Student: How does a binder grip a helical surface where leucines and valines, which favor burial, lie among polar and charged side chains that need water or a partner? That is the problem posed by this target, a signal transduction histidine kinase dimerisation/phosphoacceptor domain-containing protein from Luteitalea.

The target sequence is: MTDLGPLAELFHRLNNHLGIVLVNAELIETRCPDAGTRTRAADVVQAAVSALDAVKEIRRQLPEGLLDSR

The starting binder, a nanobody, is: QVKLEESGGGSVQAGGSLRLSCAASGHVFDIGIMGWFRQVPGKEREGVARIYRRRGITWYADSVRDRFTISQDNAKNTVYLQMNSLKLEDTAIYYCTLLQPPDGRSLELYEVWGQGTQVTVSS

Modelled complex:
């Protein structure tokens, strides 16, 4: 009924949040008229990409049973 | 006014493969997220796969990792979901989604959903 694996749910939520961070930062990076703000947004894009890669790598290193526990 | 058109759903035996397509028409930008959700009746929708369009980064639910592959053809504004080694539990309605700005100037994101396509896996 309730939990399918709290760790799997956390990975889902983390990926969702990082995805939203990435896309919003890309919008600011490409569309904001202020050059200083565009530069800061580019830094955020790079960090979000790195964080998404790190999440992927952490998932790859975990045992499959741990992610699939119900 | 972006519209999403899914295709490629159907029935297949367990262990088989299907390829879903989702073509976006209208103003489609390189900034955004396209992906697939699925829903078994009586359960909540769950994310299956995503592609972050500008950088091509992909993400998969644990239940489909290594069996499904999302890809995009930006010349056609289309994403694909290649589904291999299908299992009974993959039976669901699959929805294409697109999260992007509504126009060339907005700093807001707008979510669009397709009508869904049925995938049925039988033993």
């Amino acid at each position: 009924m309730t939990d399918l694996g709290p760790l799997a749910e956390l990975f889902h939520r983390l990926n969702n949040h990082l995805g939203i961070v990435l896309v919003n930062a890309e919008l600011i990076e490409t569309r904001c008229p202020d050059a200083g703000t565009r530069t800061r947004a580019a830094d955020v894009v790079q960090a979000a990409v790195s964080a998404l890669d790190a999440v992927k790598e952490i998932r790859r290193q975990l045992p499959e049973g741990l992610l699939d526990s119900r | 006014q972006v519209k999403l058109e899914e295709s490629g759903g159907g029935s297949v035996q367990a262990g088989g493969s299907l390829r879903l397509s989702c073509a976006a028409s209208g103003h489609v930008f390189d900034i955004g997220i396209m992906g697939w959700f699925r829903q078994v009746p009586g359960k909540e929708r769950e994310g299956v796969a995503r592609i972050y369009r500008r950088r091509g980064i992909t993400w998969y639910a644990d239940s489909v990792r290594d069996r499904f592959t999302i890809s995009q053809d930006n010349a056609k504004n289309t994403v694909y979901l290649q589904m291999n080694s299908l299992k009974l539990e993959d039976t669901a309605i699959y929805y294409c989604t697109l999260l992007q700005p509504p126009d060339g100037r907005s700093l807001e994101l707008y979510e669009v959903w397709g009508q869904g396509t049925q995938v049925t896996v039988s033993s």

Tutor: We can examine it through replacements in the binder, comparing each step with the incumbent, the best design so far. All structures and effects on binding here are computed, not measured. Numbering runs sequentially along each chain and follows no antibody scheme.

Student: What does Ile31→Gln do in CDR1?

Tutor: It is predicted to be very harmful. Ile31 rests against the target's Glu26, Leu27 and Thr30, while the glutamine variant cannot be placed reliably. A polar amide may be a poor cover for that leucine and its neighbors' carbon atoms.

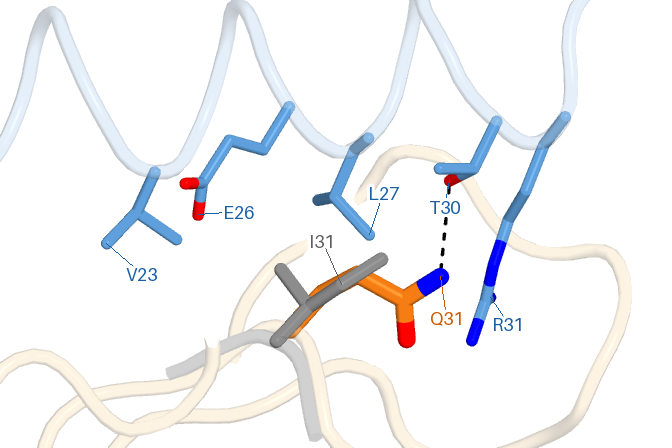
Ile31→Gln is shown with the old side chain gray, the new one orange, and target residues including Glu26, Leu27 and Thr30 blue. In every panel, a dashed line is a polar contact in that particular model; the discussion ignores those that don't recur across predictions.

Student: And Arg55→Ala, in CDR2?

Tutor: That is a predicted loss. Arginine forms a salt bridge with target Glu26 and leans on Val45. Alanine only grazes Leu22, Glu26 and Val49, and probably lacks both the reach and the charge to compensate.

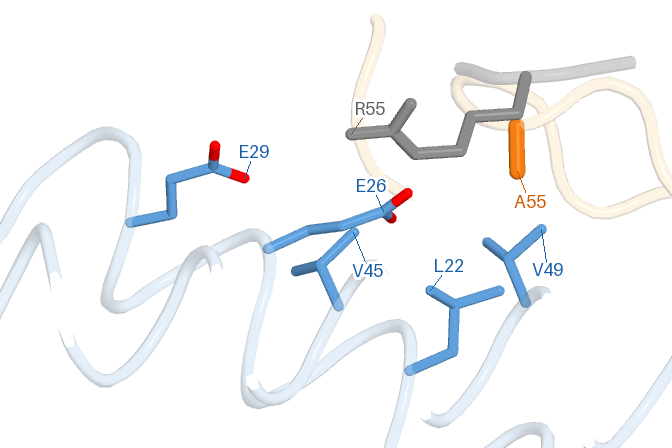
Arg55→Ala is shown with target Leu22, Glu26, Val45 and Val49.

Student: How does Phe29→Leu fare in CDR1?

Tutor: It is predicted to be harmful. Phe29 merely brushes target Arg31, and the variant's position is uncertain, so the contacts do not explain the result.

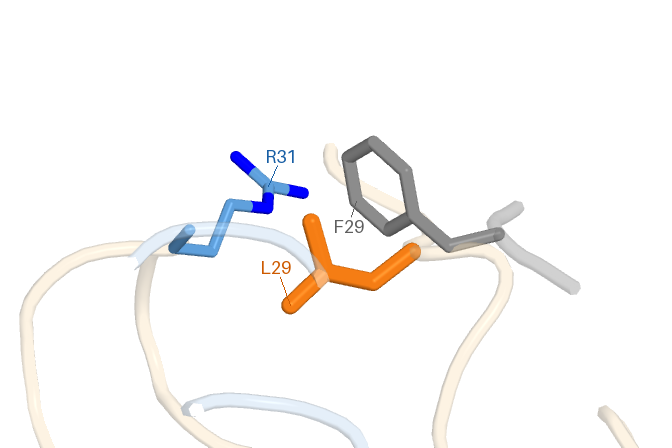
Phe29→Leu appears with target Arg31.

Student: What about Leu109→Pro, in CDR3?

Tutor: The predicted loss is large. Leucine covers target Val23 and Leu27, a natural hydrophobic match. No dependable arrangement emerges for proline, but its short ring plausibly leaves that patch poorly covered.

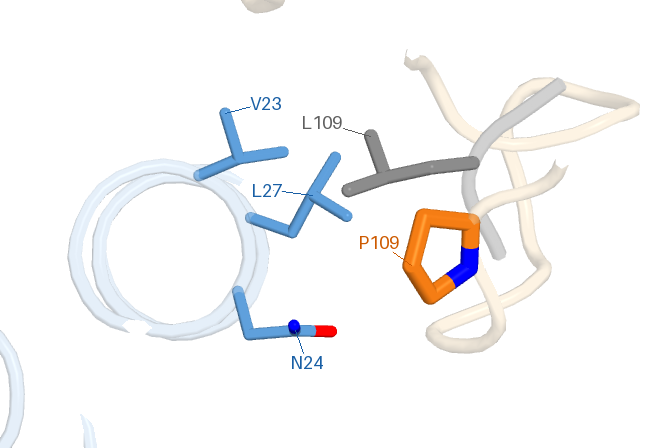
Leu109→Pro is drawn with target Val23, Asn24 and Leu27.

Student: What comes of Ile57→Thr in CDR2?

Tutor: A predicted loss. Isoleucine sits against target Val49, whereas threonine only skims Lys56. Both branch near the backbone, so the missing ingredient is probably isoleucine's larger nonpolar surface.

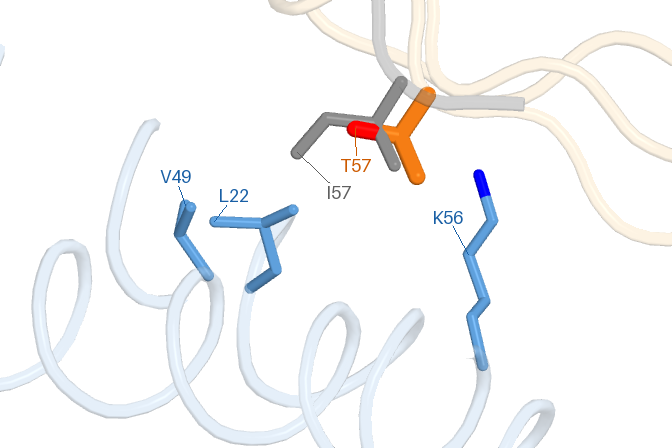
Ile57→Thr is shown with target Leu22, Val49 and Lys56.

Student: And Trp59→Tyr, also in CDR2?

Tutor: It is predicted to be harmless, with no clear gain, so tryptophan stays. Its broad ring meets target Asn15, Val55, Lys56 and Arg59. Tyrosine keeps the Asn15 contact and hydrogen-bonds to the backbone of His12, which may offset its smaller footprint.

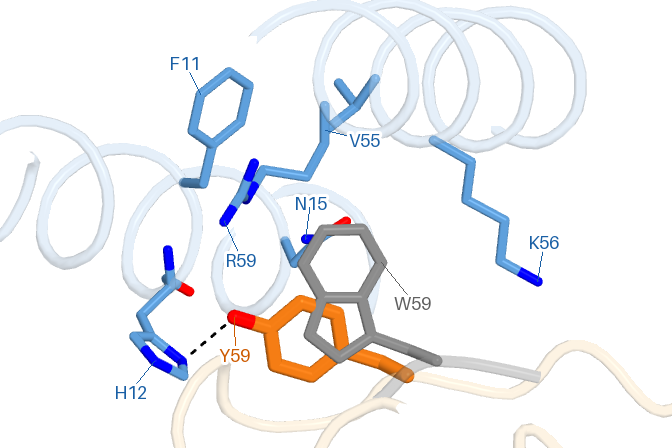
Trp59→Tyr appears with target His12, Asn15, Val55, Lys56 and Arg59.

Student: What happens with Arg55→Thr?

Tutor: This replacement is predicted to be harmful. The variant has no trustworthy placement, but a neutral threonine cannot reproduce arginine's salt bridge to target Glu26, a likely cost it shares with alanine.

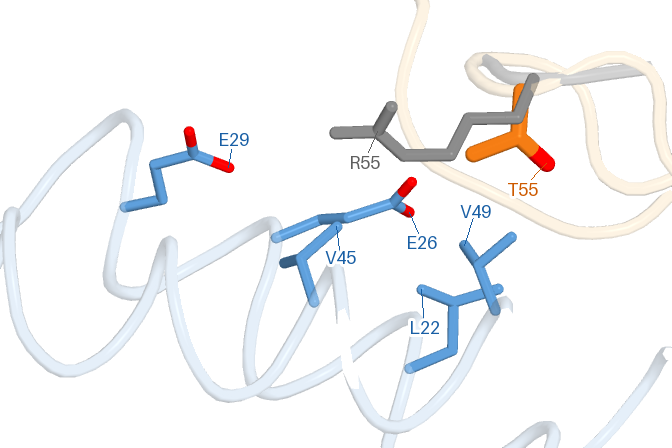
Arg55→Thr is drawn with target Leu22, Glu26 and Val45.

Student: How about Ile31→Lys?

Tutor: It brings a large predicted loss. Isoleucine's fit against target Glu26, Leu27 and Thr30 gives way to an unresolved arrangement. One might expect lysine to pair with the glutamate, yet this result and glutamine's together suggest that the position needs a compact hydrophobic group.

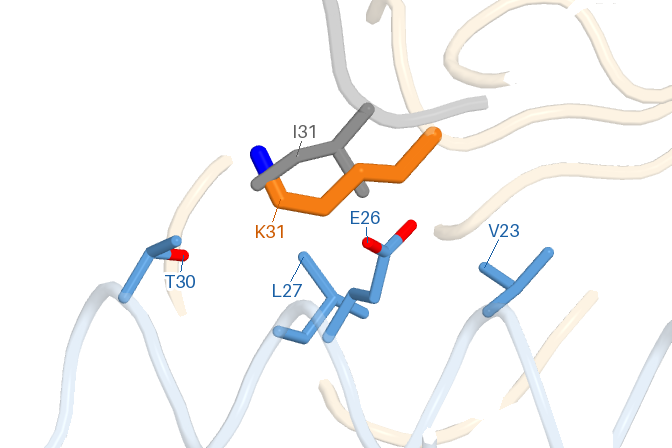
Ile31→Lys is shown with target Val23, Glu26, Leu27 and Thr30.

Student: What does Pro101→Phe do in CDR3?

Tutor: It is predicted to be strongly harmful. Proline nestles against target Leu27 and Arg31, and the new contacts are too uncertain to describe. Phenylalanine may be too bulky, or the loop may depend on proline's restricted backbone.

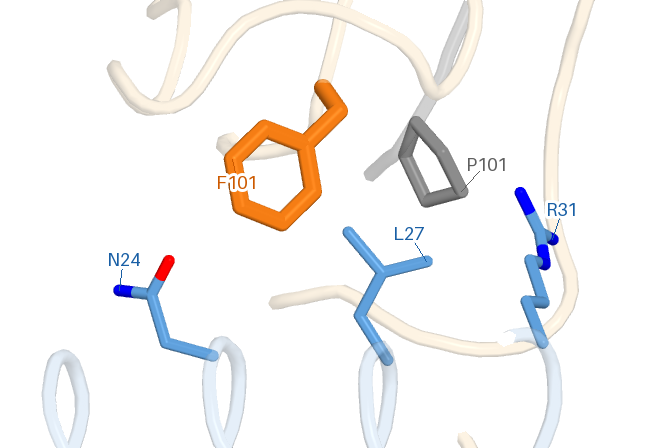
Pro101→Phe appears with target Asn24, Leu27 and Arg31.

Student: And Leu107→Gly, further along that loop?

Tutor: A predicted loss, leaving the starting design as the incumbent. Leu107 lies against target Leu27. The variant cannot be positioned with confidence, but glycine has no side chain to offer and might also loosen the loop.

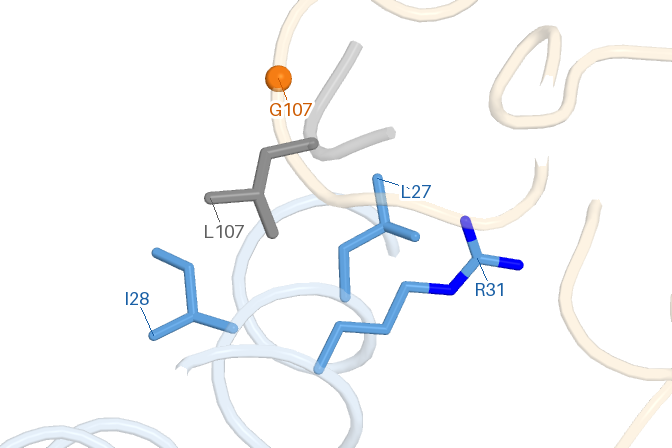
Leu107→Gly, laid onto the earlier design's pose, is shown with target Leu27, Ile28 and Arg31.

Student: How does Gly104→Asp turn out in CDR3?

Tutor: It is predicted to be helpful, and Asp104 joins the incumbent. Glycine's backbone hydrogen-bonds to target Arg31, while aspartate makes only glancing contact with it. A negative charge near arginine could be favorable, but no salt bridge appears, and the contacts alone do not account for the gain.

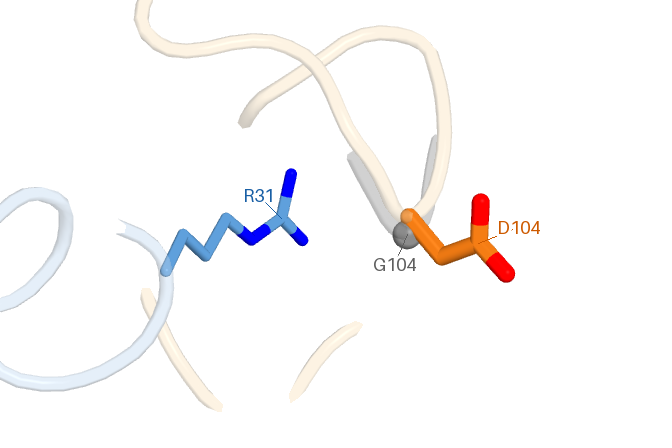
Gly104→Asp is drawn with target Arg31.

Student: On that background, what does Phe29→Tyr do?

Tutor: The predicted effect is neutral, so Phe29 remains. Either ring only brushes target Arg31. Since tyrosine is tolerated and leucine is not, an aromatic ring may help support CDR1 itself.

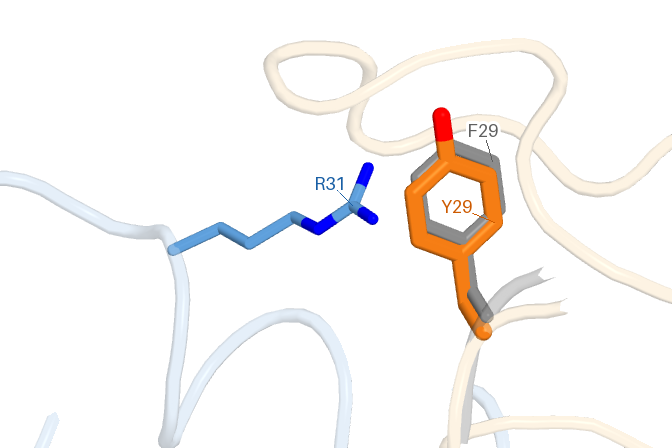
Phe29→Tyr is shown with target Arg31.

Student: What about Leu109→Ala?

Tutor: That step is predicted to be very harmful. Leucine's close fit on target Val23 and Leu27 dwindles to faint contact with them and Asn24. Elsewhere, binder Leu99 reaches Val23, among other new contacts, while binder Arg54, Ile57 and Asp62 lose their packing against target Glu26, Leu52 and Ala8, respectively. As with proline, the side chain seems too short for the patch.

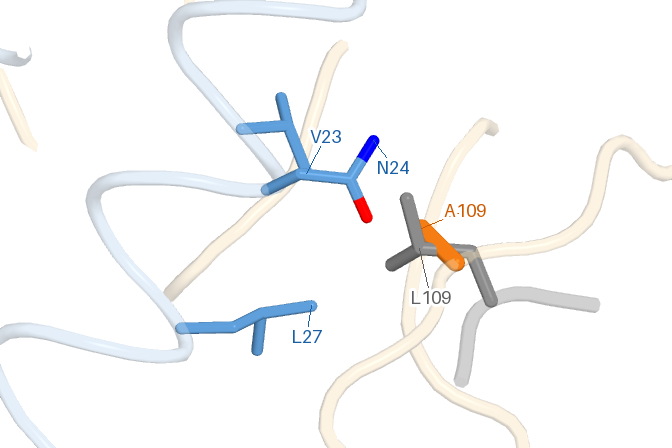
Leu109→Ala appears with target Val23, Asn24 and Leu27.

Student: And Arg55→Ser?

Tutor: Here the predicted loss is large. Serine scarcely reaches target Leu22 and Glu26, giving up the salt bridge and the Val45 contact. Binder Arg50 and Tyr52 also lose hydrogen bonds to target Asn15. New links from Arg50 to target Asn16 and from binder Arg54 to target Glu29 apparently cannot make up the difference.

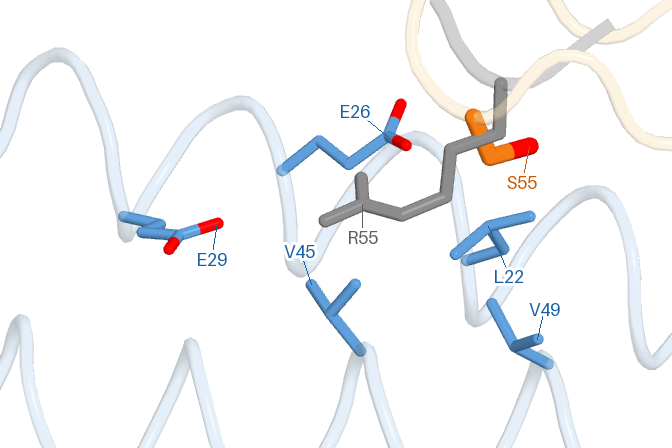
Arg55→Ser is drawn with target Leu22, Glu26, Glu29 and Val45.

Student: What follows from Tyr52→Val in CDR2?

Tutor: A large predicted gain, so the incumbent now carries Val52 alongside Asp104. Tyrosine hydrogen-bonds to target Asn15, including its backbone, and lies against Gly19 and Leu22. Valine keeps only the Leu22 contact. Around it, binder Ile33 settles onto target Gly19, while binder Arg54 and Trp59 gain hydrogen bonds to target Thr30 and Asn16, respectively. Binder Arg50 loses its bond to Asn15, and Trp59 its contact with target His12. The smaller side chain may let its neighbors seat better on the helix, outweighing the bonds surrendered.

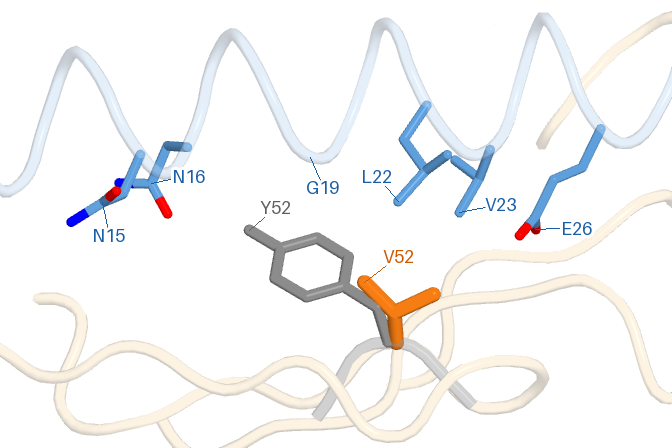
Tyr52→Val is shown with target Asn15, Asn16, Gly19 and Leu22.

Student: With Val52 present, how does Phe29→Tyr fare?

Tutor: It is again predicted to be harmless, without enough benefit to be kept. Both residues stay at the fringe of target Arg31, and the added hydroxyl finds no evident partner on the target.

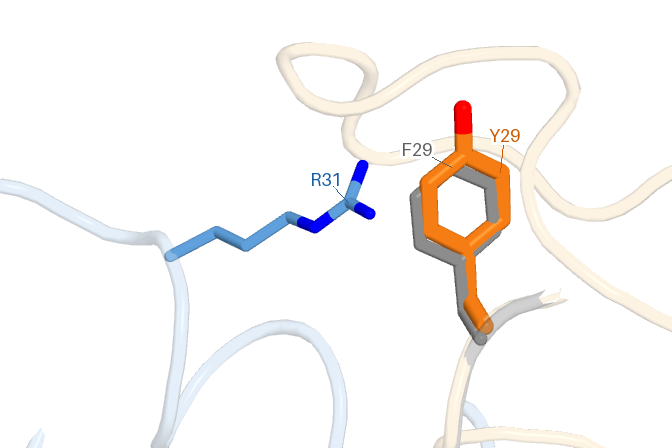
Phe29→Tyr appears with target Arg31.

Student: What does Gly32→Arg do in CDR1?

Tutor: It is predicted to be severely harmful, so glycine stays. Gly32 hardly meets target Val23. Arginine lies across Val23 and Leu27 and hydrogen-bonds to Thr30 and the backbone of Glu26, but brings its positive charge near target Arg31. Binder Asp30 gains a salt bridge to that arginine, and Val52 reaches target Val23, yet binder Ile31 loses its hold on Glu26, Leu27 and Thr30. Displacing Ile31, together with charge repulsion, probably costs more than the new contacts return.

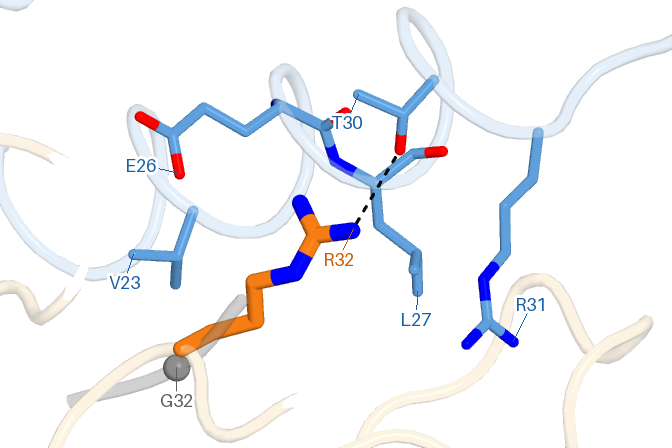
Gly32→Arg is drawn with target Val23, Glu26, Leu27, Thr30 and Arg31.

Student: Which design comes out best overall?

Tutor: The one with Tyr52→Val + Gly104→Asp, a large predicted gain over the start, with a confidently modelled interface.

Its sequence is: QVKLEESGGGSVQAGGSLRLSCAASGHVFDIGIMGWFRQVPGKEREGVARIVRRRGITWYADSVRDRFTISQDNAKNTVYLQMNSLKLEDTAIYYCTLLQPPDDRSLELYEVWGQGTQVTVSS

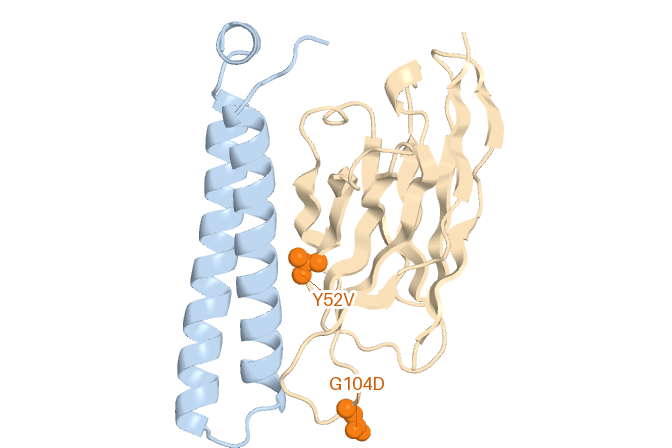
The whole final complex shows the target in pale blue and the binder in pale orange, with the Tyr52→Val + Gly104→Asp side chains as orange spheres.

Student: So what does this target want from a binder?

Tutor: The predictions favor well-fitted hydrophobic groups along its helices. Binder Ile31, Pro101 and Leu109 surround target Leu27, binder Ile33 covers Gly19 and Val23, a compact Val52 meets Leu22, and Ile57 covers Val49 and Leu52.

Around these, they favor a long, positive side chain at binder position 55 for target Glu26, aromatic rings at 29 and 59, aspartate at 104 and leucine at 107. Binder Asp62 pairs with target Arg59, and the CDR3 backbone hydrogen-bonds to target Arg31 through Asp103 and Ser106, though no step tests those three positions.

They disfavor polar replacements at binder positions 31 and 57, short neutral residues at 55, trimming the leucines at 107 and 109, and bulky groups at 32 or 101. Extra hydrogen bonds appear to be a poor trade when they come at the expense of that hydrophobic fit.